A tryptophan, with leucine, methionine and isoleucine side chains nearby, is the landmark of a mostly helical site on this target, a DUF6455 domain-containing protein from Thioclava.

Target sequence: MCAAKNLNRHAAMMNRMAQLMGADLSAEMAQGRLSGEGWKDALIRCTECTDPEACVVWLSERDPAQAPAEAPPSYCENRLMMSRLREAARARTEGVE

The starting design was a 63-residue minibinder: SEKEALLKGLNTVADFLELVRKGKATKKEAEEAMEKVKEILKGTPYEKAFLDQIKMFMKAVES

Here is the predicted structure of the unmutated complex.
């Protein structure tokens, strides 16, 4: 019943979480690393989160412009995807050498 | 049902994103996807979110 407010909120949280991992979901899509099915599954997983209030606080405490977070929160339903984004972003920085 | 409409809307966005992934998305495809989303999700709160997602991904293609 509250799925609509939940969905909009989770889409925004998911985008911000990716930014904190050092990634841009639109860029991941354009580069072929994120499929439309992957985006759909990620959003559904995010709406199944048991602790969205903790996630909001976690996101509010961080600024992606300053520094990427080291890892997603352990309770994030998308922590595997977000960790992969973080590692890919880290590899790009280290791969400059 | 509401669940069916949600899934149809998700699939509509996913189909457009597949065109983005393949480098074949244009403004025309984005407009067509948004029209389908409007029809499928008309009167629901999901409509705005899905329209915004299409716009976000198309903006990245255009830049």
């Amino acid at each position: 019943m509250c799925a609509a407010k939940n969905l909009n909120r989770h889409a925004a949280m998911m985008n911000r979480m990716a930014q904190l991992m050092g990634a841009d979901l639109s860029a991941e899509m354009a580069q072929g690393r994120l499929s439309g099915e992957g985006w759909k599954d990620a959003l559904i997983r995010c709406t199944e989160c048991t602790d969205p209030e903790a996630c909001v606080v976690w996101l509010s405490e961080r600024d992606p412009a300053q520094a990427p977070a080291e890892a997603p929160p352990s309770y994030c339903e998308n922590r595997l995807m977000m960790s992969r984004l973080r590692e890919a972003a880290r590899a790009r920085t280290e791969g400059v050498e | 049902s509401e669940k069916e409409a949600l899934l149809k809307g998700l699939n509509t966005v996913a189909d457009f994103l597949e065109l983005v992934r393949k480098g074949k998305a244009t403004k025309k495809e984005a407009e067509e996807a948004m029209e389908k989303v409007k029809e499928i999700l008309k009167g629901t709160p999901y409509e705005k979110a899905f329209l915004d997602q299409i716009k976000m991904f198309m903006k990245a293609v255009e830049s």

All structures and outcomes here were computed, and none was checked by experiment. Each variant was made from the best design so far, the incumbent, and compared with it. Replacements were carried forward only when a variant became the new incumbent.

## Variant 1: A60G/V61A

Ala60 and Val61, in binder helix 3, had no contacts to assign, because the starting design could not be placed reliably on the target. With both shortened, computed binding went up sharply, and this became the incumbent. Gly60 now grazed target Ser26 and Ala30, and Ala61 grazed the same alanine. Less bulk probably let the helix approach, though neither replacement can be credited alone.

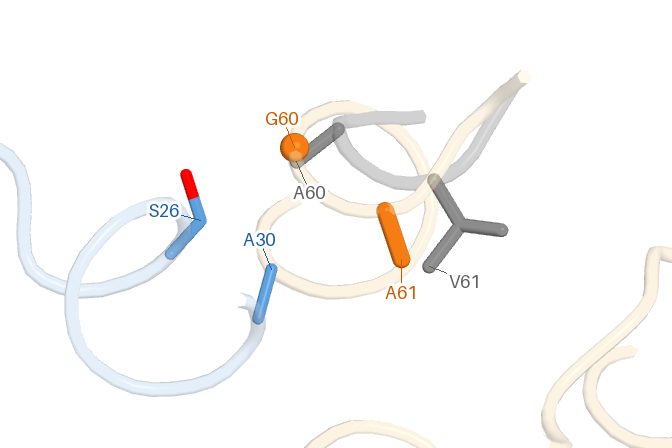
A60G/V61A beside target Ser26 and Ala30, with old side chains in gray, new ones in orange and target residues in blue. Only one of the repeated predictions is pictured each time, with dashes for its possible hydrogen bonds; the text counts only contacts that most of the models share.

## Variant 2: F57I

Phe57, in binder helix 3, nestled against target Leu25, Ser26, Met29 and Trp39. The isoleucine variant was predicted to bind far more weakly. No dependable complex emerged, suggesting that a shorter, branched side chain could not span the patch covered by the ring.

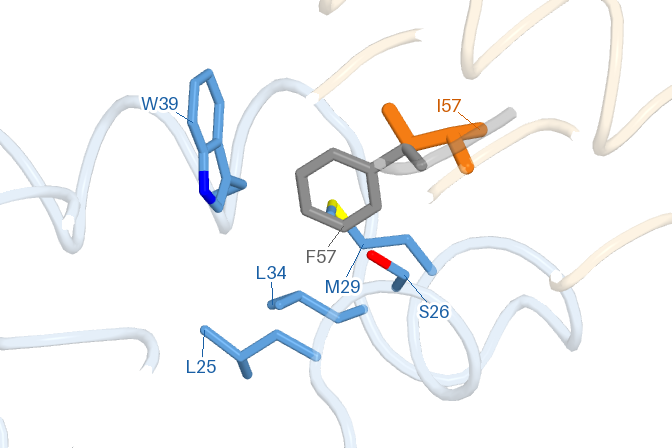
F57I with target Leu25, Ser26, Met29, Leu34 and Trp39.

## Variant 3: A30K

The binder's own Ala30, in helix 2, had no consistent contact with the target. Lysine there reduced predicted binding. It found no partner either, while binder Val20 lost target Met29 and binder Arg21 lost target Gly32 and Ser35. An indirect shift of helix 1 is possible, but nothing at position 30 explained the result.

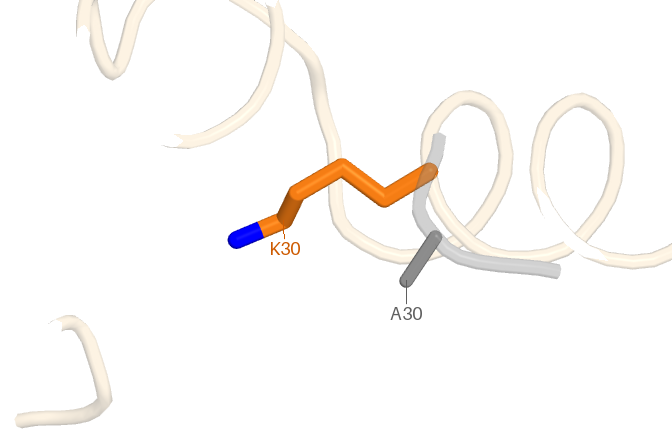
A30K, with the old binder overlaid on the new pose and no target residue near enough to draw.

## Variant 4: R21K/F50Q

Arg21, in binder helix 1, lay along target Met29 and the loop residues Gly32, Leu34 and Ser35, while Phe50 in helix 3 met target Leu7. Computed binding went down with this pair. Lys21 kept the loop contacts but lost Met29, and Gln50 only brushed Leu7. Either loss of packing could have been responsible.

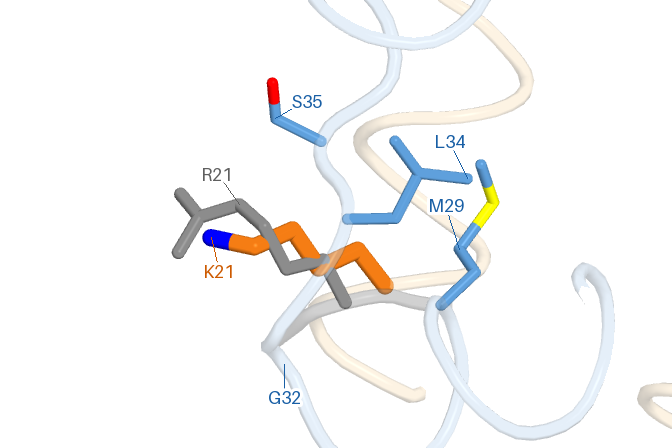
R21K with target Met29, Gly32, Leu34 and Ser35.

## Variant 5: E18Q/R21M

In binder helix 1, Glu18 hydrogen-bonded to the backbone of target Gly36, just past the loop covered by Arg21. Replacing both was predicted to impair binding severely. The binder no longer had a well-defined position. Both charges were gone and may have mattered at this polar edge, but their effects could not be separated.

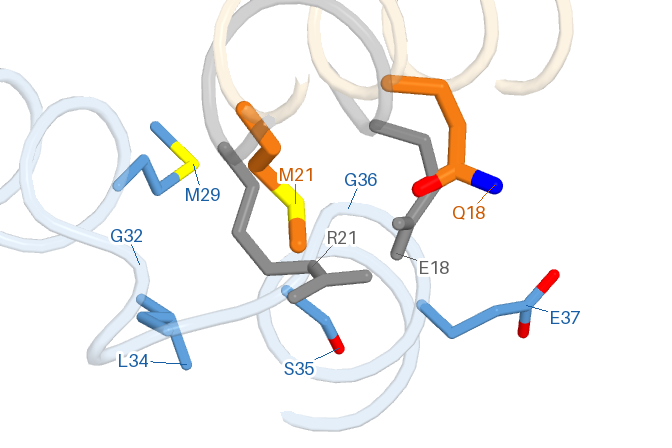
E18Q/R21M with target Met29, Gly32, Leu34, Ser35 and Gly36.

## Variant 6: L6A/L17F

Also in binder helix 1, Leu6 skimmed target Leu7, and Leu17 rested on target Met29 and Trp39. Predicted binding was reduced. The new residues kept those partners and binder Ala14 gained target Lys40, but Trp39 lost its hydrogen bond with binder Gln53 and its packing with binder Phe57. The added ring may have crowded helix 3 away, although L6A could have contributed.

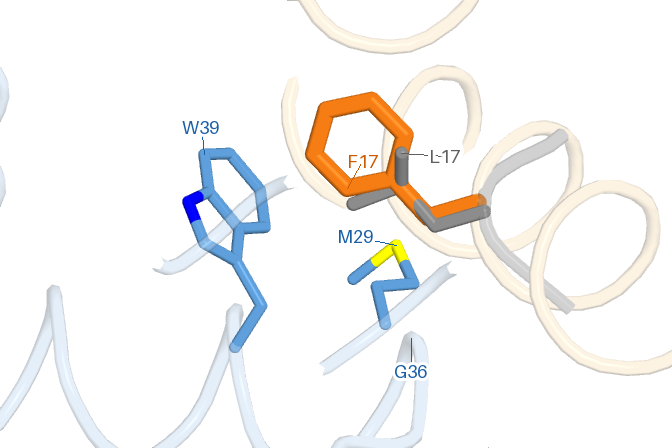
L17F with target Met29, Gly36 and Trp39.

## Variant 7: R21N

Here binder Arg21, which spanned target Met29 and the adjoining loop, was replaced alone. The variant was predicted to bind more weakly. Asn21 retained target Met29 and Ser35 and hydrogen-bonded to the Leu34 backbone, but no longer packed against Gly32 or Leu34. The new bond apparently did not make up for arginine's reach.

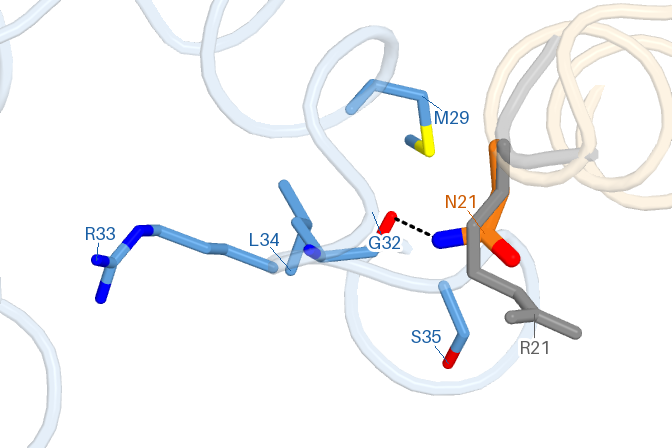
R21N with target Met29 and Gly32 through Ser35.

## Variant 8: R21E

Glutamate reversed the charge where binder Arg21 met the target loop. Computed binding fell steeply, and no credible pose remained. A plausible reading is that exposed backbone carbonyls in the loop suited a positive neighbour much better than a negative one.

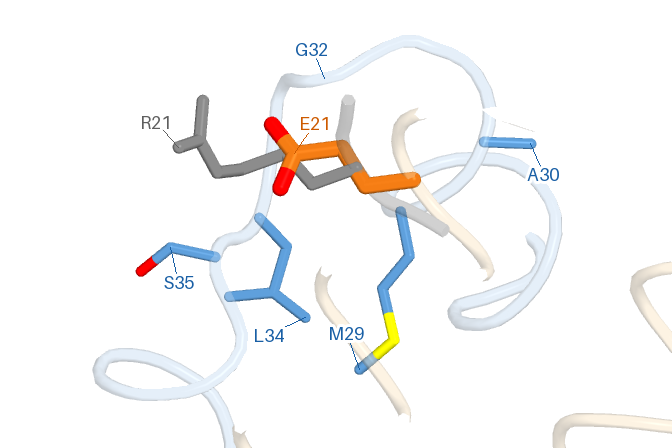
R21E with target Met29, Ala30, Gly32, Leu34 and Ser35.

## Variant 9: R21Y

Tyrosine put a ring in place of binder Arg21's flexible chain along the same loop. This was predicted to diminish binding greatly. The docking became uncertain, perhaps because a rigid, uncharged ring could not follow that surface.

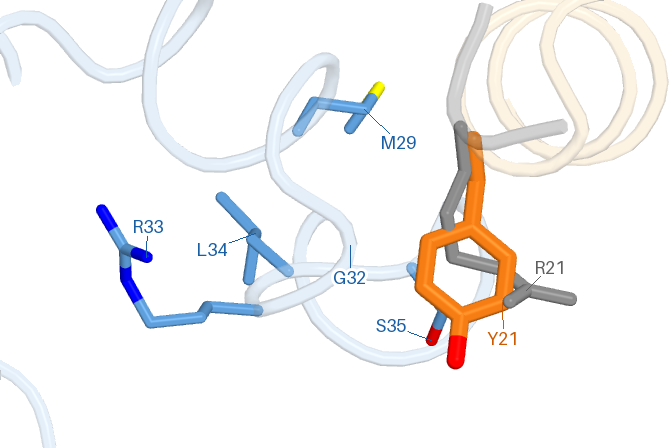
R21Y with target Met29 and Gly32 through Ser35.

## Variant 10: P45R/G60L

Pro45, in the binder loop before helix 3, lightly touched target Asn8, as Gly60 did target Ser26 and Ala30. Predicted binding was much reduced, with no trustworthy complex to inspect. Leucine may have obstructed the close approach at position 60, or losing proline may have loosened the loop.

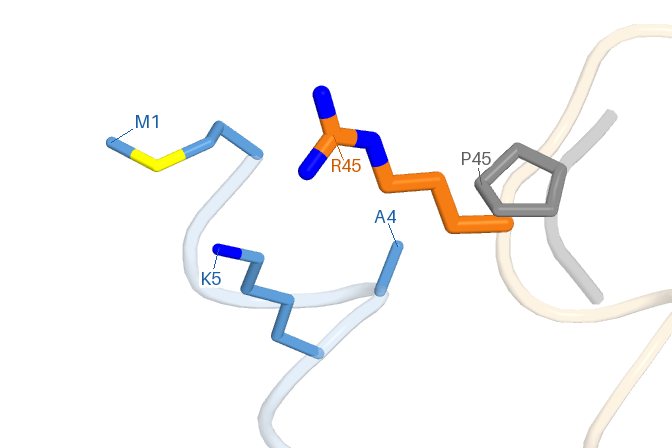
P45R with target Met1, Ala4 and Lys5.

## Variant 11: M56W/F57Q

Binder Met56 leaned on target Asn15, while its neighbour Phe57 covered the patch between target Leu25 and Trp39. The double replacement sent computed binding far down and left the pose unresolved. Polar glutamine probably suited that greasy patch poorly, though the bulky tryptophan might also have interfered.

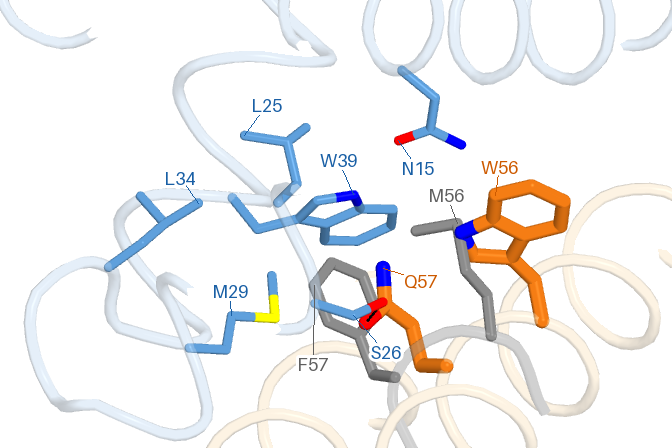
M56W/F57Q with target Asn15, Leu25, Ser26, Met29 and Trp39.

## Variant 12: Y46F/A49D

Early in binder helix 3, Tyr46 sat against target Ala4, and Ala49 against target Asn8. Much weaker binding was predicted for this variant. It settled into no reliable arrangement. Pushing a carboxylate into a close contact could have been costly, but so could removing the tyrosine hydroxyl.

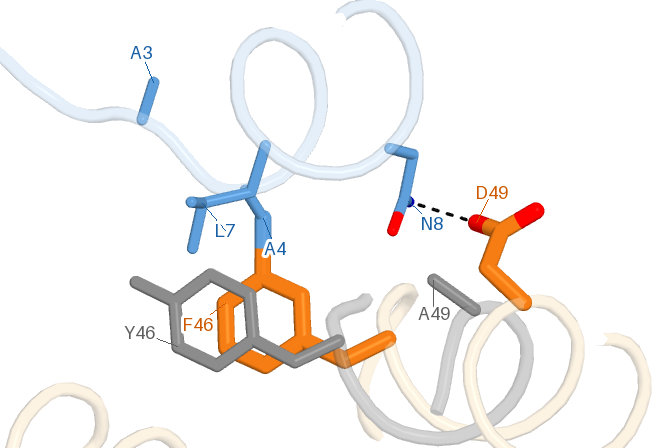
Y46F/A49D with target Ala3, Ala4, Leu7 and Asn8.

## Variant 13: A61M

Binder Ala61 made only a glancing contact with target Ala30. Methionine was predicted to impair binding heavily. As with the starting design, which had valine here, the binder could not be placed with confidence. The light contact probably concealed a shortage of room.

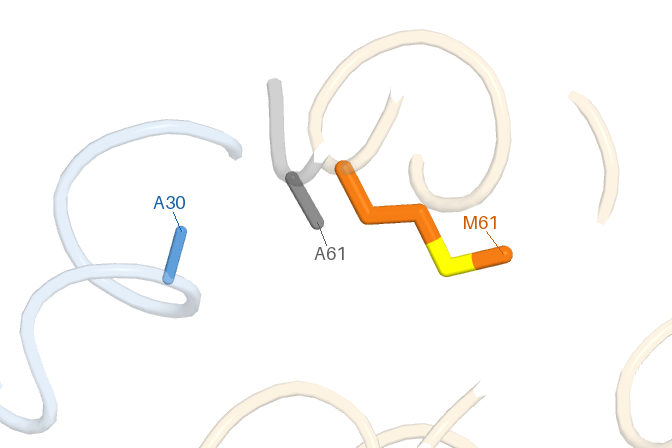
A61M with target Ala30.

## Variant 14: L17A/E18D

Both binder Leu17, against target Met29 and Trp39, and binder Glu18, bonded to the target Gly36 backbone, were shortened. Computed binding dropped a long way, and the interface lost definition. Alanine may have left a hydrophobic gap, and aspartate may have fallen short of the backbone despite keeping the charge.

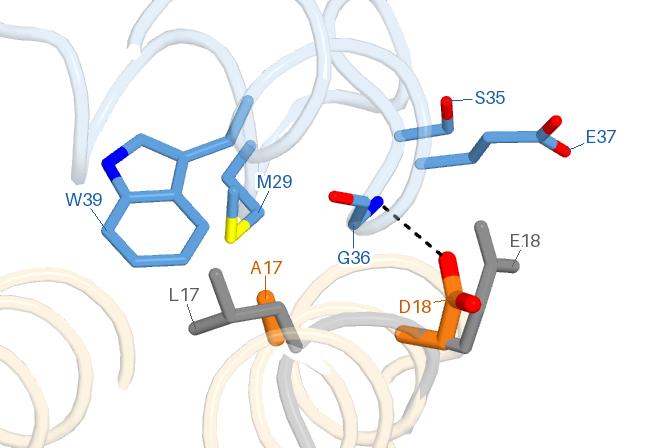
L17A/E18D with target Met29, Ser35, Gly36, Glu37 and Trp39.

## Variant 15: M56E/G60S

These replacements added polarity where binder Met56 contacted target Asn15 and binder Gly60 approached target Ser26 and Ala30. Together they were predicted to diminish binding drastically. No clear pose survived. Even serine might have been too large at position 60, but the new charge at 56 was an equally plausible cause.

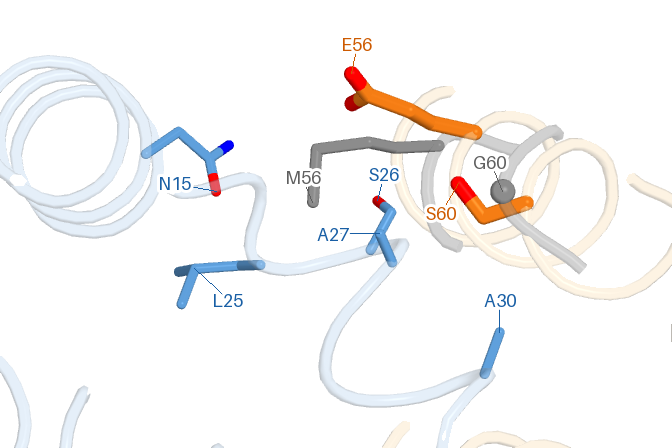
M56E/G60S with target Asn15, Leu25, Ser26, Ala27 and Ala30.

## Variant 16: E18T/A61M

Binder Glu18 reached the backbone of target Gly36, and binder Ala61 just met target Ala30. Predicted binding was strongly reduced, again without a convincing complex. Since A61M had done that alone, the result said little about threonine at position 18.

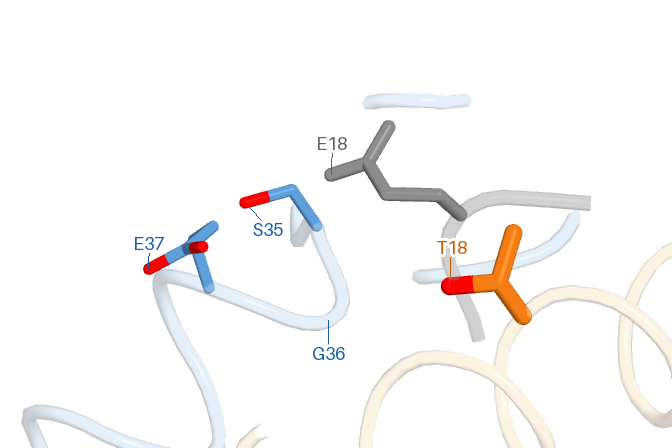
E18T with target Ser35, Gly36 and Glu37.

## Variant 17: F50M

In the incumbent, still variant 1, binder Phe50 pressed against target Leu7. Methionine was predicted to boost binding greatly, and was carried forward. Met50 kept Leu7 and also reached target Trp39. Its flexible, nonpolar chain probably fitted between them better than a rigid ring, or the polar glutamine of variant 4.

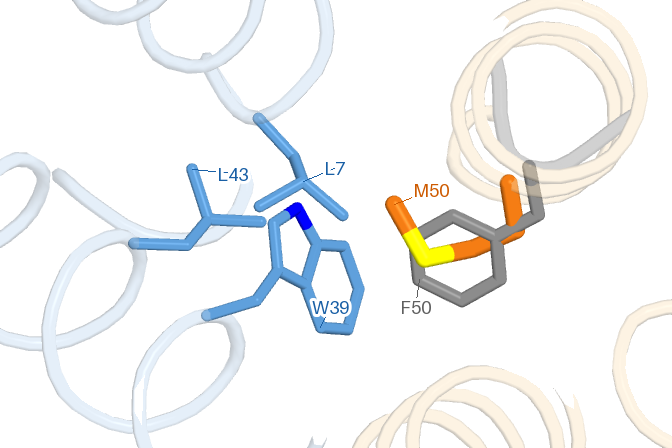
F50M with target Leu7, Trp39 and Leu43.

## Variant 18: D52N

Asp52, in binder helix 3, had no regular partner on the target. With asparagine, predicted binding was improved, giving a new incumbent. Asn52 hydrogen-bonded to target Asn8, while binder Arg21 lost its packing against target Leu34. An amide can donate as well as accept hydrogen bonds, which likely made it a better match for Asn8.

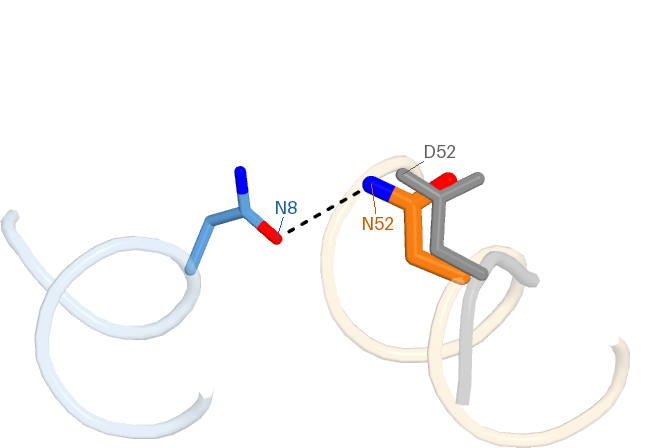
D52N with target Asn8.

## Variant 19: F57M

Binder Phe57 bridged target Leu25, Ser26, Met29 and Trp39. With methionine, computed binding went down substantially. Met57 held only Leu25 and Ser26; binder Asn52 also lost its bond to target Asn8, and binder Gln53 its contact with target Ala11. The broad ring seemingly both filled the patch and kept helix 3 seated.

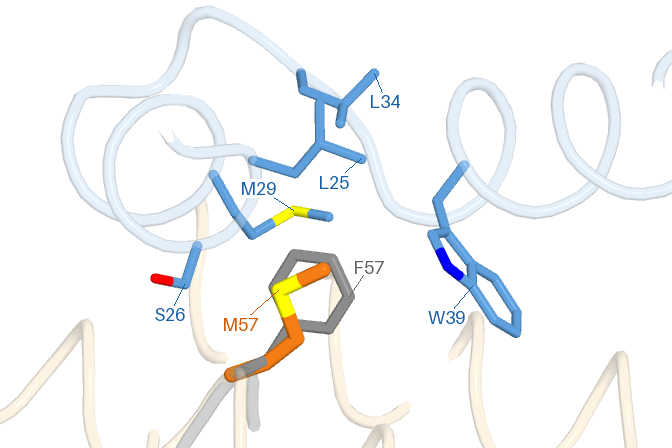
F57M with target Leu25, Ser26, Met29, Leu34 and Trp39.

## The resulting design

Variant 18 was the best overall, carrying F50M/D52N/A60G/V61A. It had a confidently modelled interface and was predicted to bind far more tightly than the starting design.

Final sequence: SEKEALLKGLNTVADFLELVRKGKATKKEAEEAMEKVKEILKGTPYEKAMLNQIKMFMKGAES

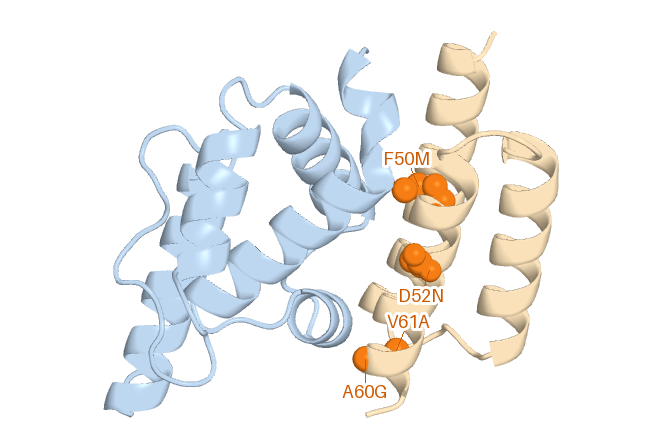
The whole final complex, with the target in pale blue, the binder in pale orange and side chains that differ from the start as orange spheres.

## What this target wants

The predictions favored a hydrophobic enclosure of target Trp39, built from binder Leu10, Val13 and Leu17 in helix 1 and Met50 and Phe57 in helix 3, with binder Gln53 hydrogen-bonding to it. The clearest preferences were flexible methionine at 50 and the phenylalanine ring at 57. Positions 10, 13 and 53 were never varied, so their roles rested on modelled contacts alone.

Around that core, the favored binder had long, positive Arg21 along the target loop and a neutral amide at 52 facing target Asn8. It also kept Glu18 bonded to the target Gly36 backbone, and Tyr46, Ala49 and Met56 against the target's first helix, though these were changed only in pairs. Small residues at binder positions 60 and 61 were favored beside target Ser26 and Ala30.

The predictions argued against bulk at that end of helix 3, losing the ring at 57, a short, acidic or aromatic residue at 21, and lysine at binder position 30. Less directly, they also discouraged resizing binder Leu17 or adding negative charge at 49 or 56.